Substitutions in a nanobody against a ribonuclease P protein

The target was the protein component of Mycoplasma ribonuclease P.

Target sequence: MKKKYRLRKITEFKEVLRKGKSIKTSNLIFIYLPKQINKENSKNNIKIGIIIPKKKCKKAVDRNYLKRVIWAIHSNIQLNNLPSCFSIFLYTSYFYSRYQYKKIDFLAIEKDIKKIYSILLKKCS

Starting nanobody, numbered sequentially like the target: QVQLVESGGGLVQAGGSLRLSCAASGSDQFFPYMGWYRQAPGKQRELVAAITYLGDTEYADSVKGRFTLSRDNAKNTVYLQMNSLKPEDTAVYYCNVRGSEDYWGQGTQVTVSS

Predicted complex (target, then binder):
């Protein structure tokens, strides 16, 4: 995953949480804040962050694994076609309840990500 | 549709306390941002306090140290504890939450008498 698609600054995470709108699916929550293309940034891209709260997932190795699941699914998604925005993924409470009892259904997560991006494109066009 | 239920306003003497609450409900909604604004007669609406899903807070300078904002993520409810109230705090207080859209409550009157 190219670093240009990653939301990394704490101030950017806070801005998305303060100003962004949300899309909720069965497994994922997506918070997004549209960003206008600046004249200096001809390649403004979607920037994606992931939050896994310690209260929901105590072990760091598990939090890192859940982040890698989302990134791995993005390897098959063409990110340059998405609107310029700052964004954050979270897993839903429904997902966490099932994670405790079953291994991850990668196809269900991929379906949710594609649904989110379909909705995002409609809202930002 | 999102529904906001505001409570806790009223009349109180200077130095007293009030606790406002706002419960947000709506099918398939997540609220990354919840807070309170206020508007006194003849003045512009101003931020009082806001809190993100992760617990980051911001306060107007005029209320720092006197007001405390908290949220219950399970109940989608935000609470504003208002201590050491002053007549200058008299205003209509509006709940503000953000989900798929930006939503506002109807407002609740807070009146602080000397």

All structures and binding effects described here came from computation, not experiment.

The first design changed binder Tyr33 to Arg in CDR1, and Tyr53 to Phe and Glu58 to Phe in CDR2. Tyr33 had rested against target Arg18, Tyr53 against target Leu90, and Glu58 had formed a salt bridge with Arg18. The result was a predicted gain and became the baseline. Arg33 only grazed the target, but Phe53 met both Leu17 and Leu90, and Phe58 lay against Arg18. Fuller nonpolar contact may have outweighed the lost charge pair, though no substitution was tested alone.

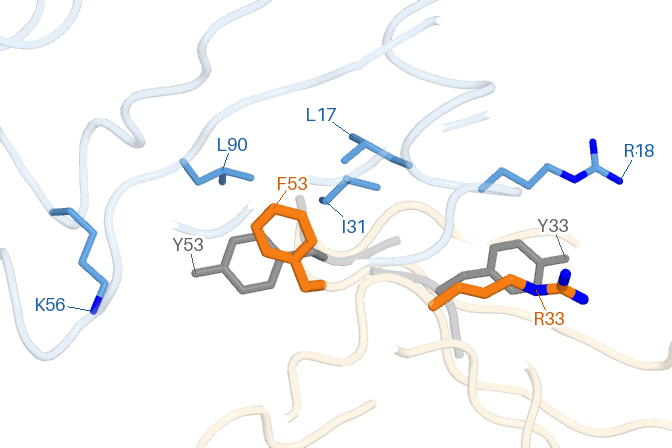
Tyr53 to Phe and Tyr33 to Arg near target Leu17, Arg18 and Leu90, with old side chains gray, new ones orange and target residues blue. Only one of the repeated predictions is pictured each time, with dashes for its possible hydrogen bonds; a bond that most other predictions lack is treated as absent in the text.

Next came Phe53 to Glu and, in CDR3, Gly99 to Ala. Phe53 had covered target Leu17 and Leu90, while Gly99 had made a backbone-to-backbone hydrogen bond with target Ser22. The pair was predicted to be strongly deleterious. No reliable binding arrangement emerged. A carboxylate suits leucines poorly, and even a methyl group might crowd the backbone pairing.

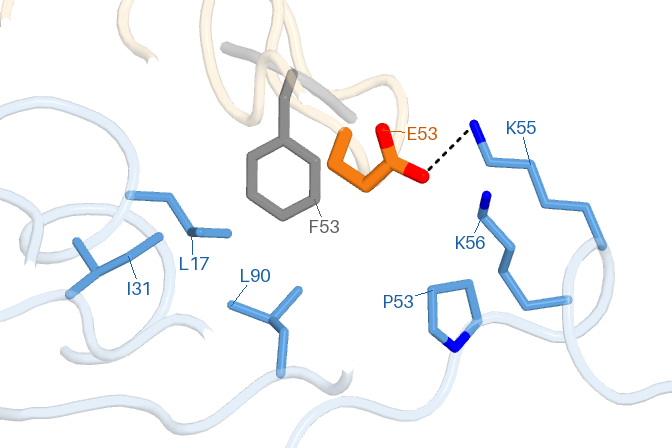
Phe53 to Glu near target Leu17, Ile31 and Leu90.

Another design combined Asp28 to Asn, Phe58 to Tyr and Gly99 to Ile. These binder residues had respectively brushed target Lys24, leaned on Arg18 and bonded to the Ser22 backbone. A large predicted loss followed, and the complex could not be placed with confidence. The first two changes were conservative, so suspicion fell on the branched isoleucine beside the target strand.

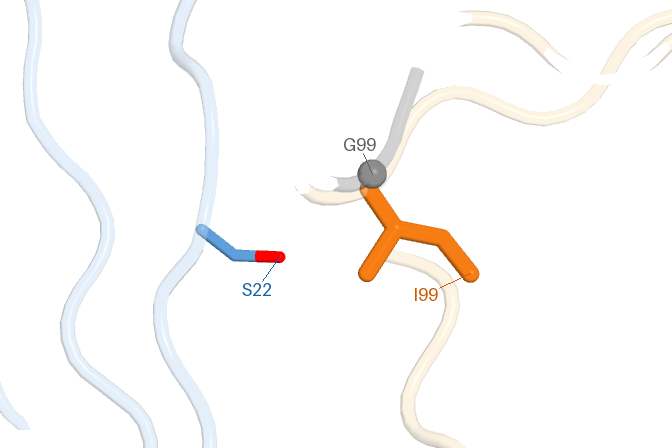
Gly99 to Ile beside target Ser22.

Binder Asp28 to Tyr, Phe30 to Ile and Arg98 to Leu were tried together. Asp28 had skimmed target Lys24, Phe30 had contacted Ser22, Ile29 and Ile31, and Arg98 had run along Lys19 to Lys21, hydrogen bonding to the Lys19 backbone. The predicted loss was large, leaving no trustworthy pose. Isoleucine may cover less than the ring did, and a leucine side chain cannot donate hydrogen bonds.

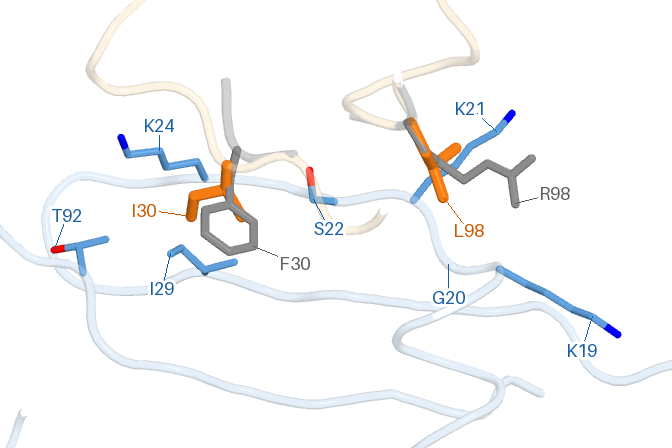
Phe30 to Ile and Arg98 to Leu, overlaid on the baseline pose near target Lys19, Ser22 and Ile29.

The next substitutions were Leu54 to Asp and Ser100 to Gly. Leu54 had touched target Leu17, and the Ser100 backbone had hydrogen bonded to target Lys123. This was predicted to be highly deleterious. Gly100 kept the bond, whereas Asp54 scarcely reached Leu17. Charge beside a nonpolar surface, or a floppier CDR3, could explain the loss.

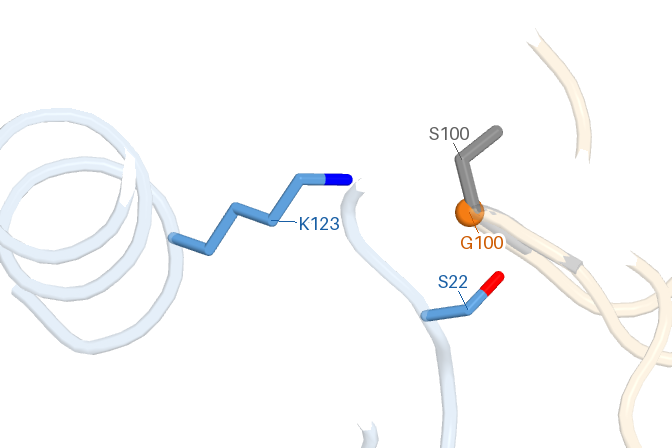
Ser100 to Gly near target Ser22 and Lys123.

The same positions then received Leu54 to Phe and Ser100 to Phe, again starting from the contacts with target Leu17 and Lys123. This design was predicted to be beneficial and became the baseline. Phe54 reached target Leu17, Ile51 and Leu90, although binder Phe53 lost its packing. Phe100 kept the backbone bond and settled against target Ile23, Ile119 and Lys123, while binder Asp28 gained a salt bridge with Lys24. Burying more hydrophobic surface probably helped.

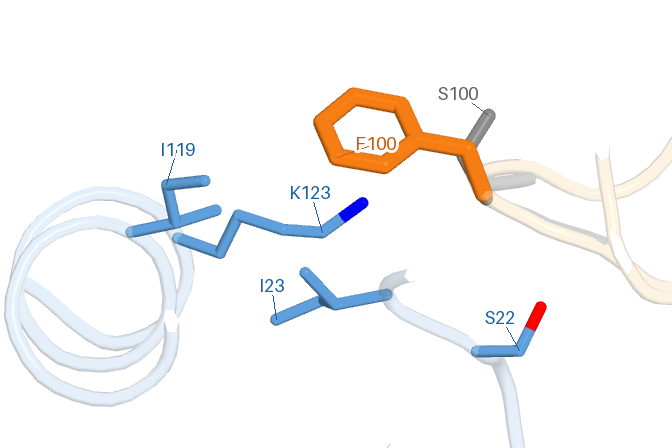
Ser100 to Phe among target Ile23, Ile119 and Lys123.

Phe54 to Val was paired with Gly99 to Leu, altering the ring on target Leu17, Ile51 and Leu90 and the glycine bonded to target Ser22. The outcome was a large predicted loss, with no dependable model of the complex. Valine has less reach, and leucine may have obstructed the close approach of the backbones.

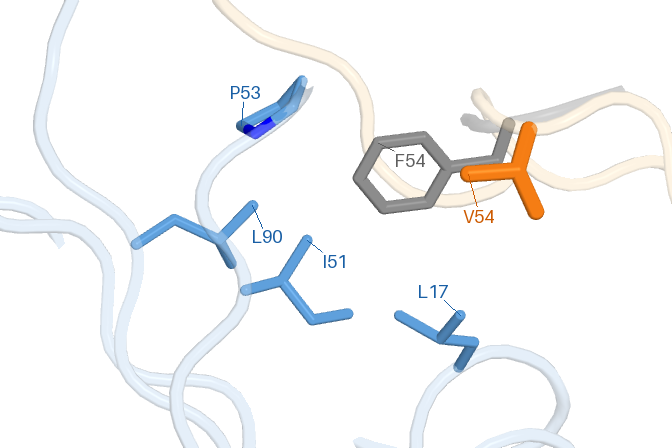
Phe54 to Val near target Leu17, Ile51 and Leu90.

In CDR1, Pro32 to Lys accompanied Arg33 to Glu. The proline had sat against target Ser22 and Ile31, and the arginine by now lay on target Arg18. The combination was predicted to be severely deleterious, and its placement was uncertain. Glutamate might seem suited to Arg18, but lysine put a flexible, charged chain where a compact ring had presumably shaped the loop.

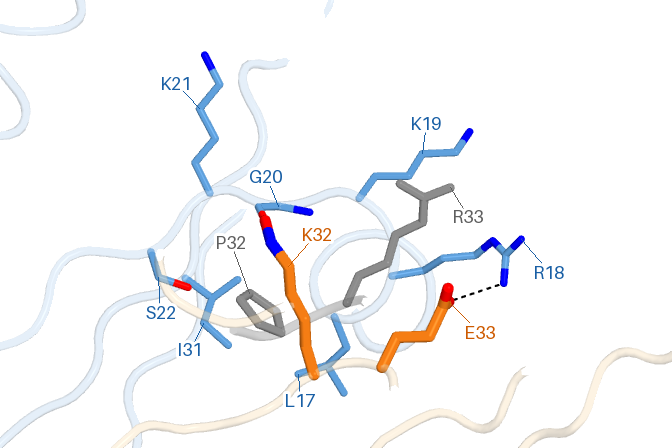
Pro32 to Lys and Arg33 to Glu near target Arg18, Ser22 and Ile31.

A further design made Gln29 to Leu, Asp56 to Glu and Phe100 to Gln. Binder Gln29 and Asp56 had only grazed target Lys24 and Lys14, while Phe100 had covered Ile23, Ile119 and Lys123. Together they gave a large predicted loss. Glu56 formed a salt bridge with target Arg18, but Gln100 left the isoleucines and the Asp28 salt bridge disappeared. The new charge pair apparently could not compensate.

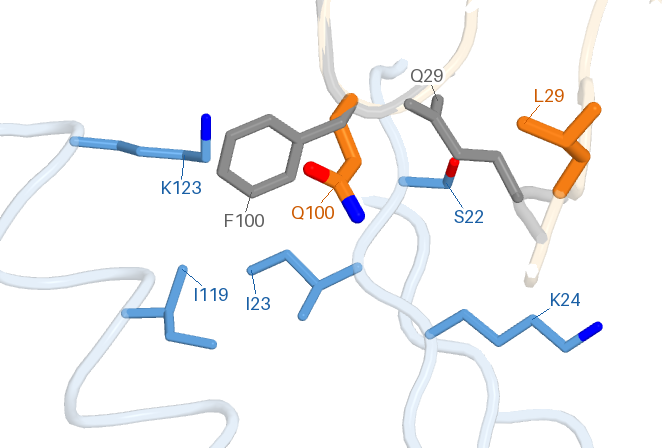
Phe100 to Gln and Gln29 to Leu near target Ile23, Lys24 and Ile119.

Phe100 to Tyr was then combined with Asp102 to Leu. The ring had rested on target Ile23, Ile119 and Lys123, and Asp102 had made marginal contact with target Lys21. Predicted binding fell sharply, and no convincing pose remained. The hydroxyl may have fitted badly, or losing an acid near a lysine may have mattered.

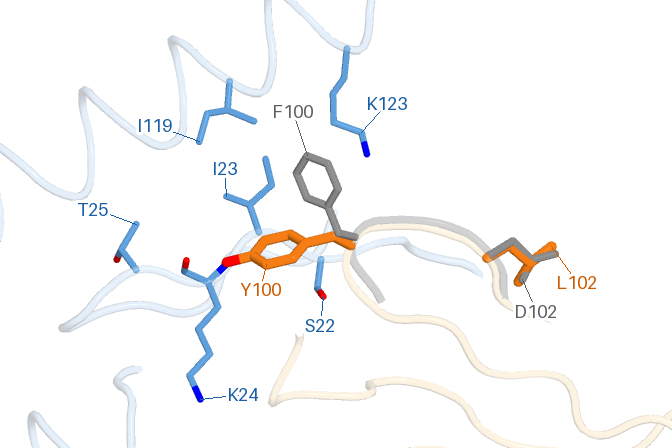
Phe100 to Tyr and Asp102 to Leu, overlaid on the baseline pose near target Ile23, Ile119 and Lys123.

Phe30 to Trp and Phe100 to Gly replaced the ring on target Ser22, Ile29 and Ile31 and the ring on target Ile23, Ile119 and Lys123. These substitutions were predicted to be strongly deleterious, with the binding geometry unresolved. Tryptophan may have been too bulky, while glycine offered no side chain for packing.

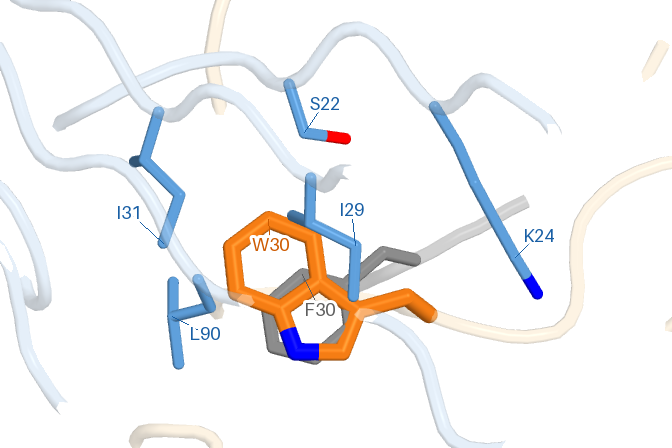
Phe30 to Trp, overlaid on the baseline pose near target Ser22, Ile29 and Ile31.

Within CDR2 came Phe54 to Leu and Phe58 to Met. The former ring had contacted target Leu17, Ile51 and Leu90, the latter target Arg18. A predicted gain made this the baseline. Leu54 touched the target only lightly, but binder Phe53 regained Leu17 and Leu90. Met58 stayed against Arg18, which now formed a salt bridge with binder Asp56. Slimmer side chains perhaps let their neighbors settle, although binder Phe30 lost some packing.

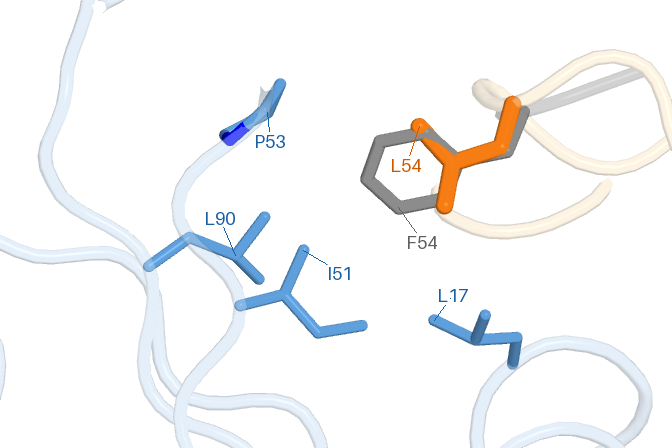
Phe54 to Leu near target Leu17, Ile51 and Leu90.

Asp56 to Gln and Phe100 to Asn altered the partner of target Arg18 and the ring on target Ile23, Ile119 and Lys123. The design showed a predicted loss. Gln56 merely brushed target Lys14 and Leu17, and Asn100 made only glancing contacts. Giving up both the salt bridge and the hydrophobic contact likely outweighed the packing gained by binder Phe30 and Arg98.

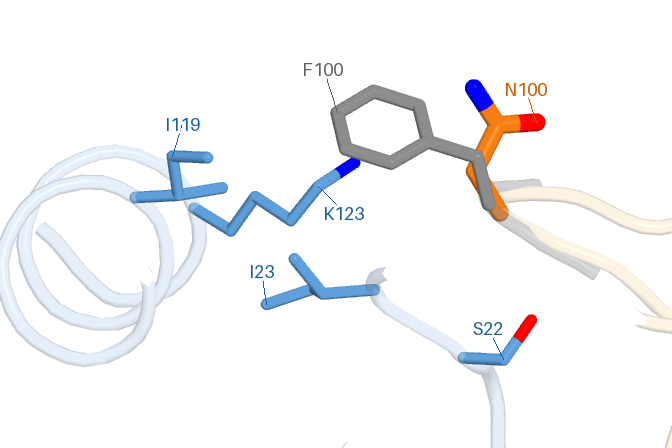
Phe100 to Asn near target Ile23, Ile119 and Lys123.

Phe53 to Tyr was tested with Asp56 to Glu. Phe53 had lain on target Leu17 and Leu90, and Asp56 had paired with target Arg18. The change was predicted to be neutral, so the baseline stayed. Glu56 preserved the salt bridge. Tyr53 left the leucines and just reached target Lys56, but added packing by binder Phe30 and Leu54 may have compensated.

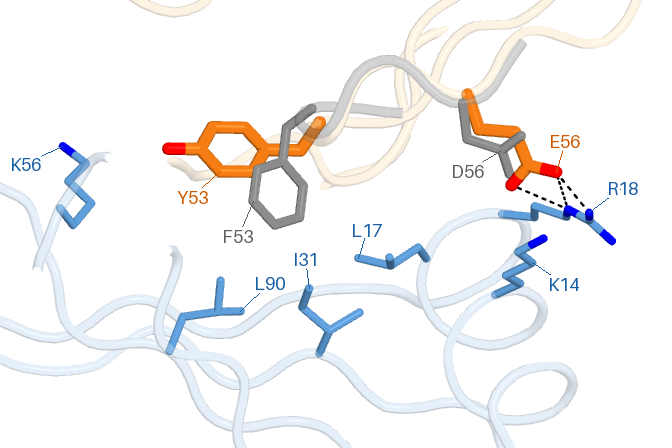
Phe53 to Tyr and Asp56 to Glu near target Leu17, Arg18, Lys56 and Leu90.

Thr52 to Pro and Phe100 to Ser followed. Thr52 had touched target Leu17 and Arg18, and Phe100 target Ile23, Ile119 and Lys123. This produced a large predicted loss. Both new residues made little contact, binder Phe53 lost Leu17, and the Asp56 salt bridge broke. Proline may have distorted CDR2, adding to the lost packing in CDR3.

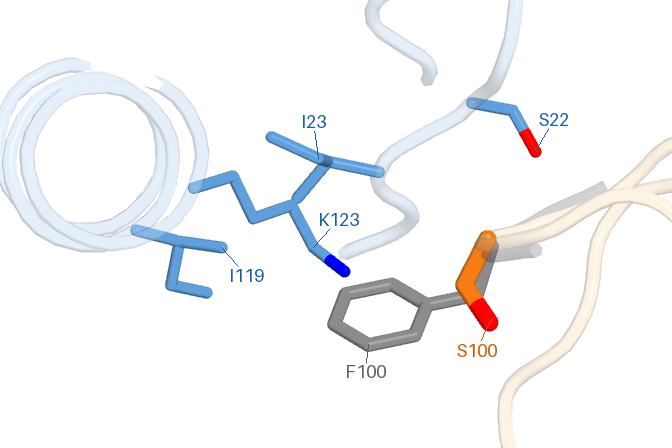
Phe100 to Ser near target Ile23, Ile119 and Lys123.

Another design joined Asp28 to Asn, Phe53 to Tyr and Phe100 to Ser. The old residues had respectively paired with target Lys24, covered Leu17 and Leu90, and contacted Ile23, Ile119 and Lys123. The set was predicted to be roughly neutral and was not kept. Asn28 and Ser100 made only faint contacts, Tyr53 retained Leu90, and binder Phe30 and Leu54 gained packing. The contacts do not fully explain this tolerance, but Phe100 was evidently dispensable here, which implicates Pro52 in the preceding loss.

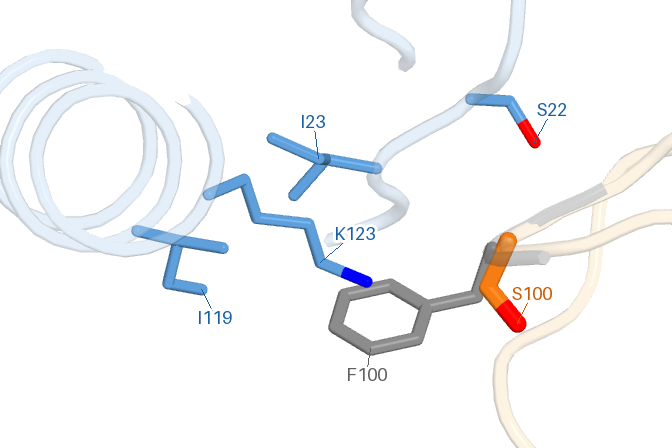
Phe100 to Ser beside target Ser22, Ile23, Ile119 and Lys123.

Gln29 to Leu, Gly99 to Gln and Asp102 to Asn came next. Binder Gln29 and Asp102 had skirted target Lys24 and Lys21, while Gly99 had bonded to the Ser22 backbone. They were predicted to be highly deleterious, yielding no credible pose. Once more, a side chain at position 99 may have hindered backbone pairing.

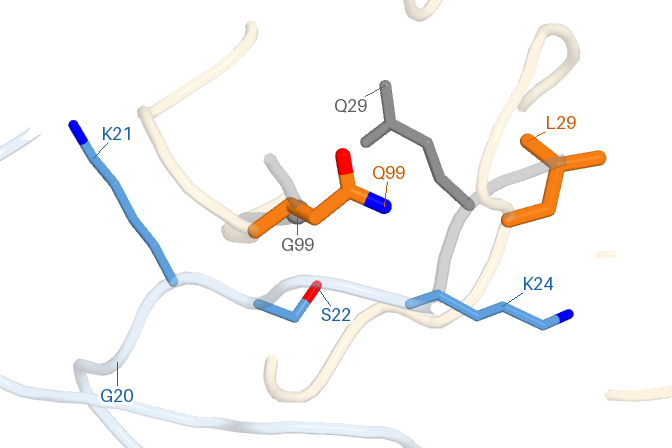
Gly99 to Gln and Gln29 to Leu, overlaid on the baseline pose near target Ser22 and Lys24.

Asp56 to Tyr, Met58 to Gln and Arg98 to Lys were also combined. Asp56 and Met58 had both engaged target Arg18, and Arg98 had hydrogen bonded to the target Lys19 backbone. The predicted loss was large, and the nanobody could not be positioned reliably. Tyrosine cannot form the salt bridge, glutamine is more polar than methionine, and lysine lacks arginine's hydrogen-bonding geometry, so any could have contributed.

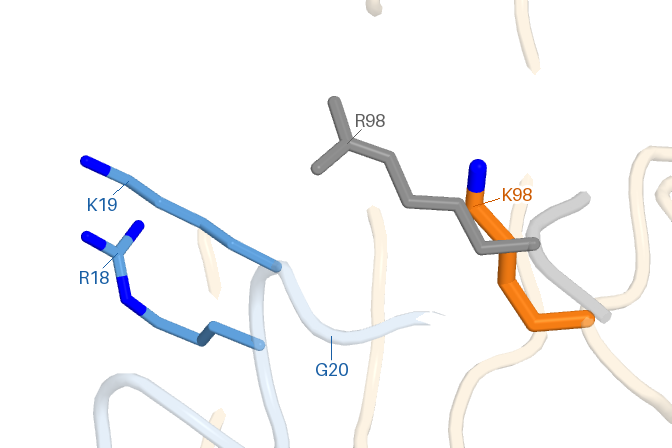
Arg98 to Lys near target Arg18, Lys19 and Gly20.

The best design overall was the baseline established by Phe54 to Leu and Phe58 to Met. Relative to the start it carried Tyr33 to Arg, Tyr53 to Phe, Glu58 to Met and Ser100 to Phe, giving a large predicted gain and a confidently modelled interface.

Final sequence: QVQLVESGGGLVQAGGSLRLSCAASGSDQFFPRMGWYRQAPGKQRELVAAITFLGDTMYADSVKGRFTLSRDNAKNTVYLQMNSLKPEDTAVYYCNVRGFEDYWGQGTQVTVSS

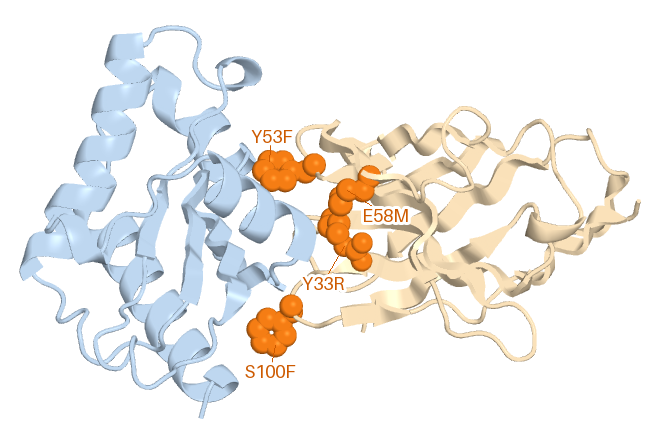
The final complex, with the target pale blue, the binder pale orange and side chains that differ from the start as orange spheres.

Against this target, the predictions favor hydrophobic contacts bordered by acidic residues, around a backbone pairing with target Ser22. Binder Gly99 made that pairing, and every design replacing it fared much worse, though always with other substitutions present. Binder Phe30 and Pro32 covered target Ile29 and Ile31. An aromatic residue at binder position 53, with leucine at 54, suited the patch around target Leu17 and Leu90. Phe100 suited target Ile23 and Ile119, although serine was tolerated in one combination.

At target Arg18, the predictions favor an acid at binder position 56 and methionine at 58, with Thr52 and Arg33 alongside. They also favor keeping binder Arg98 on the target Lys19 backbone. Binder Glu101 paired with target Lys21 and Lys123, and binder Asp28 with Lys24, though that last pair appeared expendable. With the caution that all were tested in combination, the changes to avoid are any side chain at binder position 99, acids at 53 or 54, proline at 52, and replacement of Phe30, Pro32 or Arg98.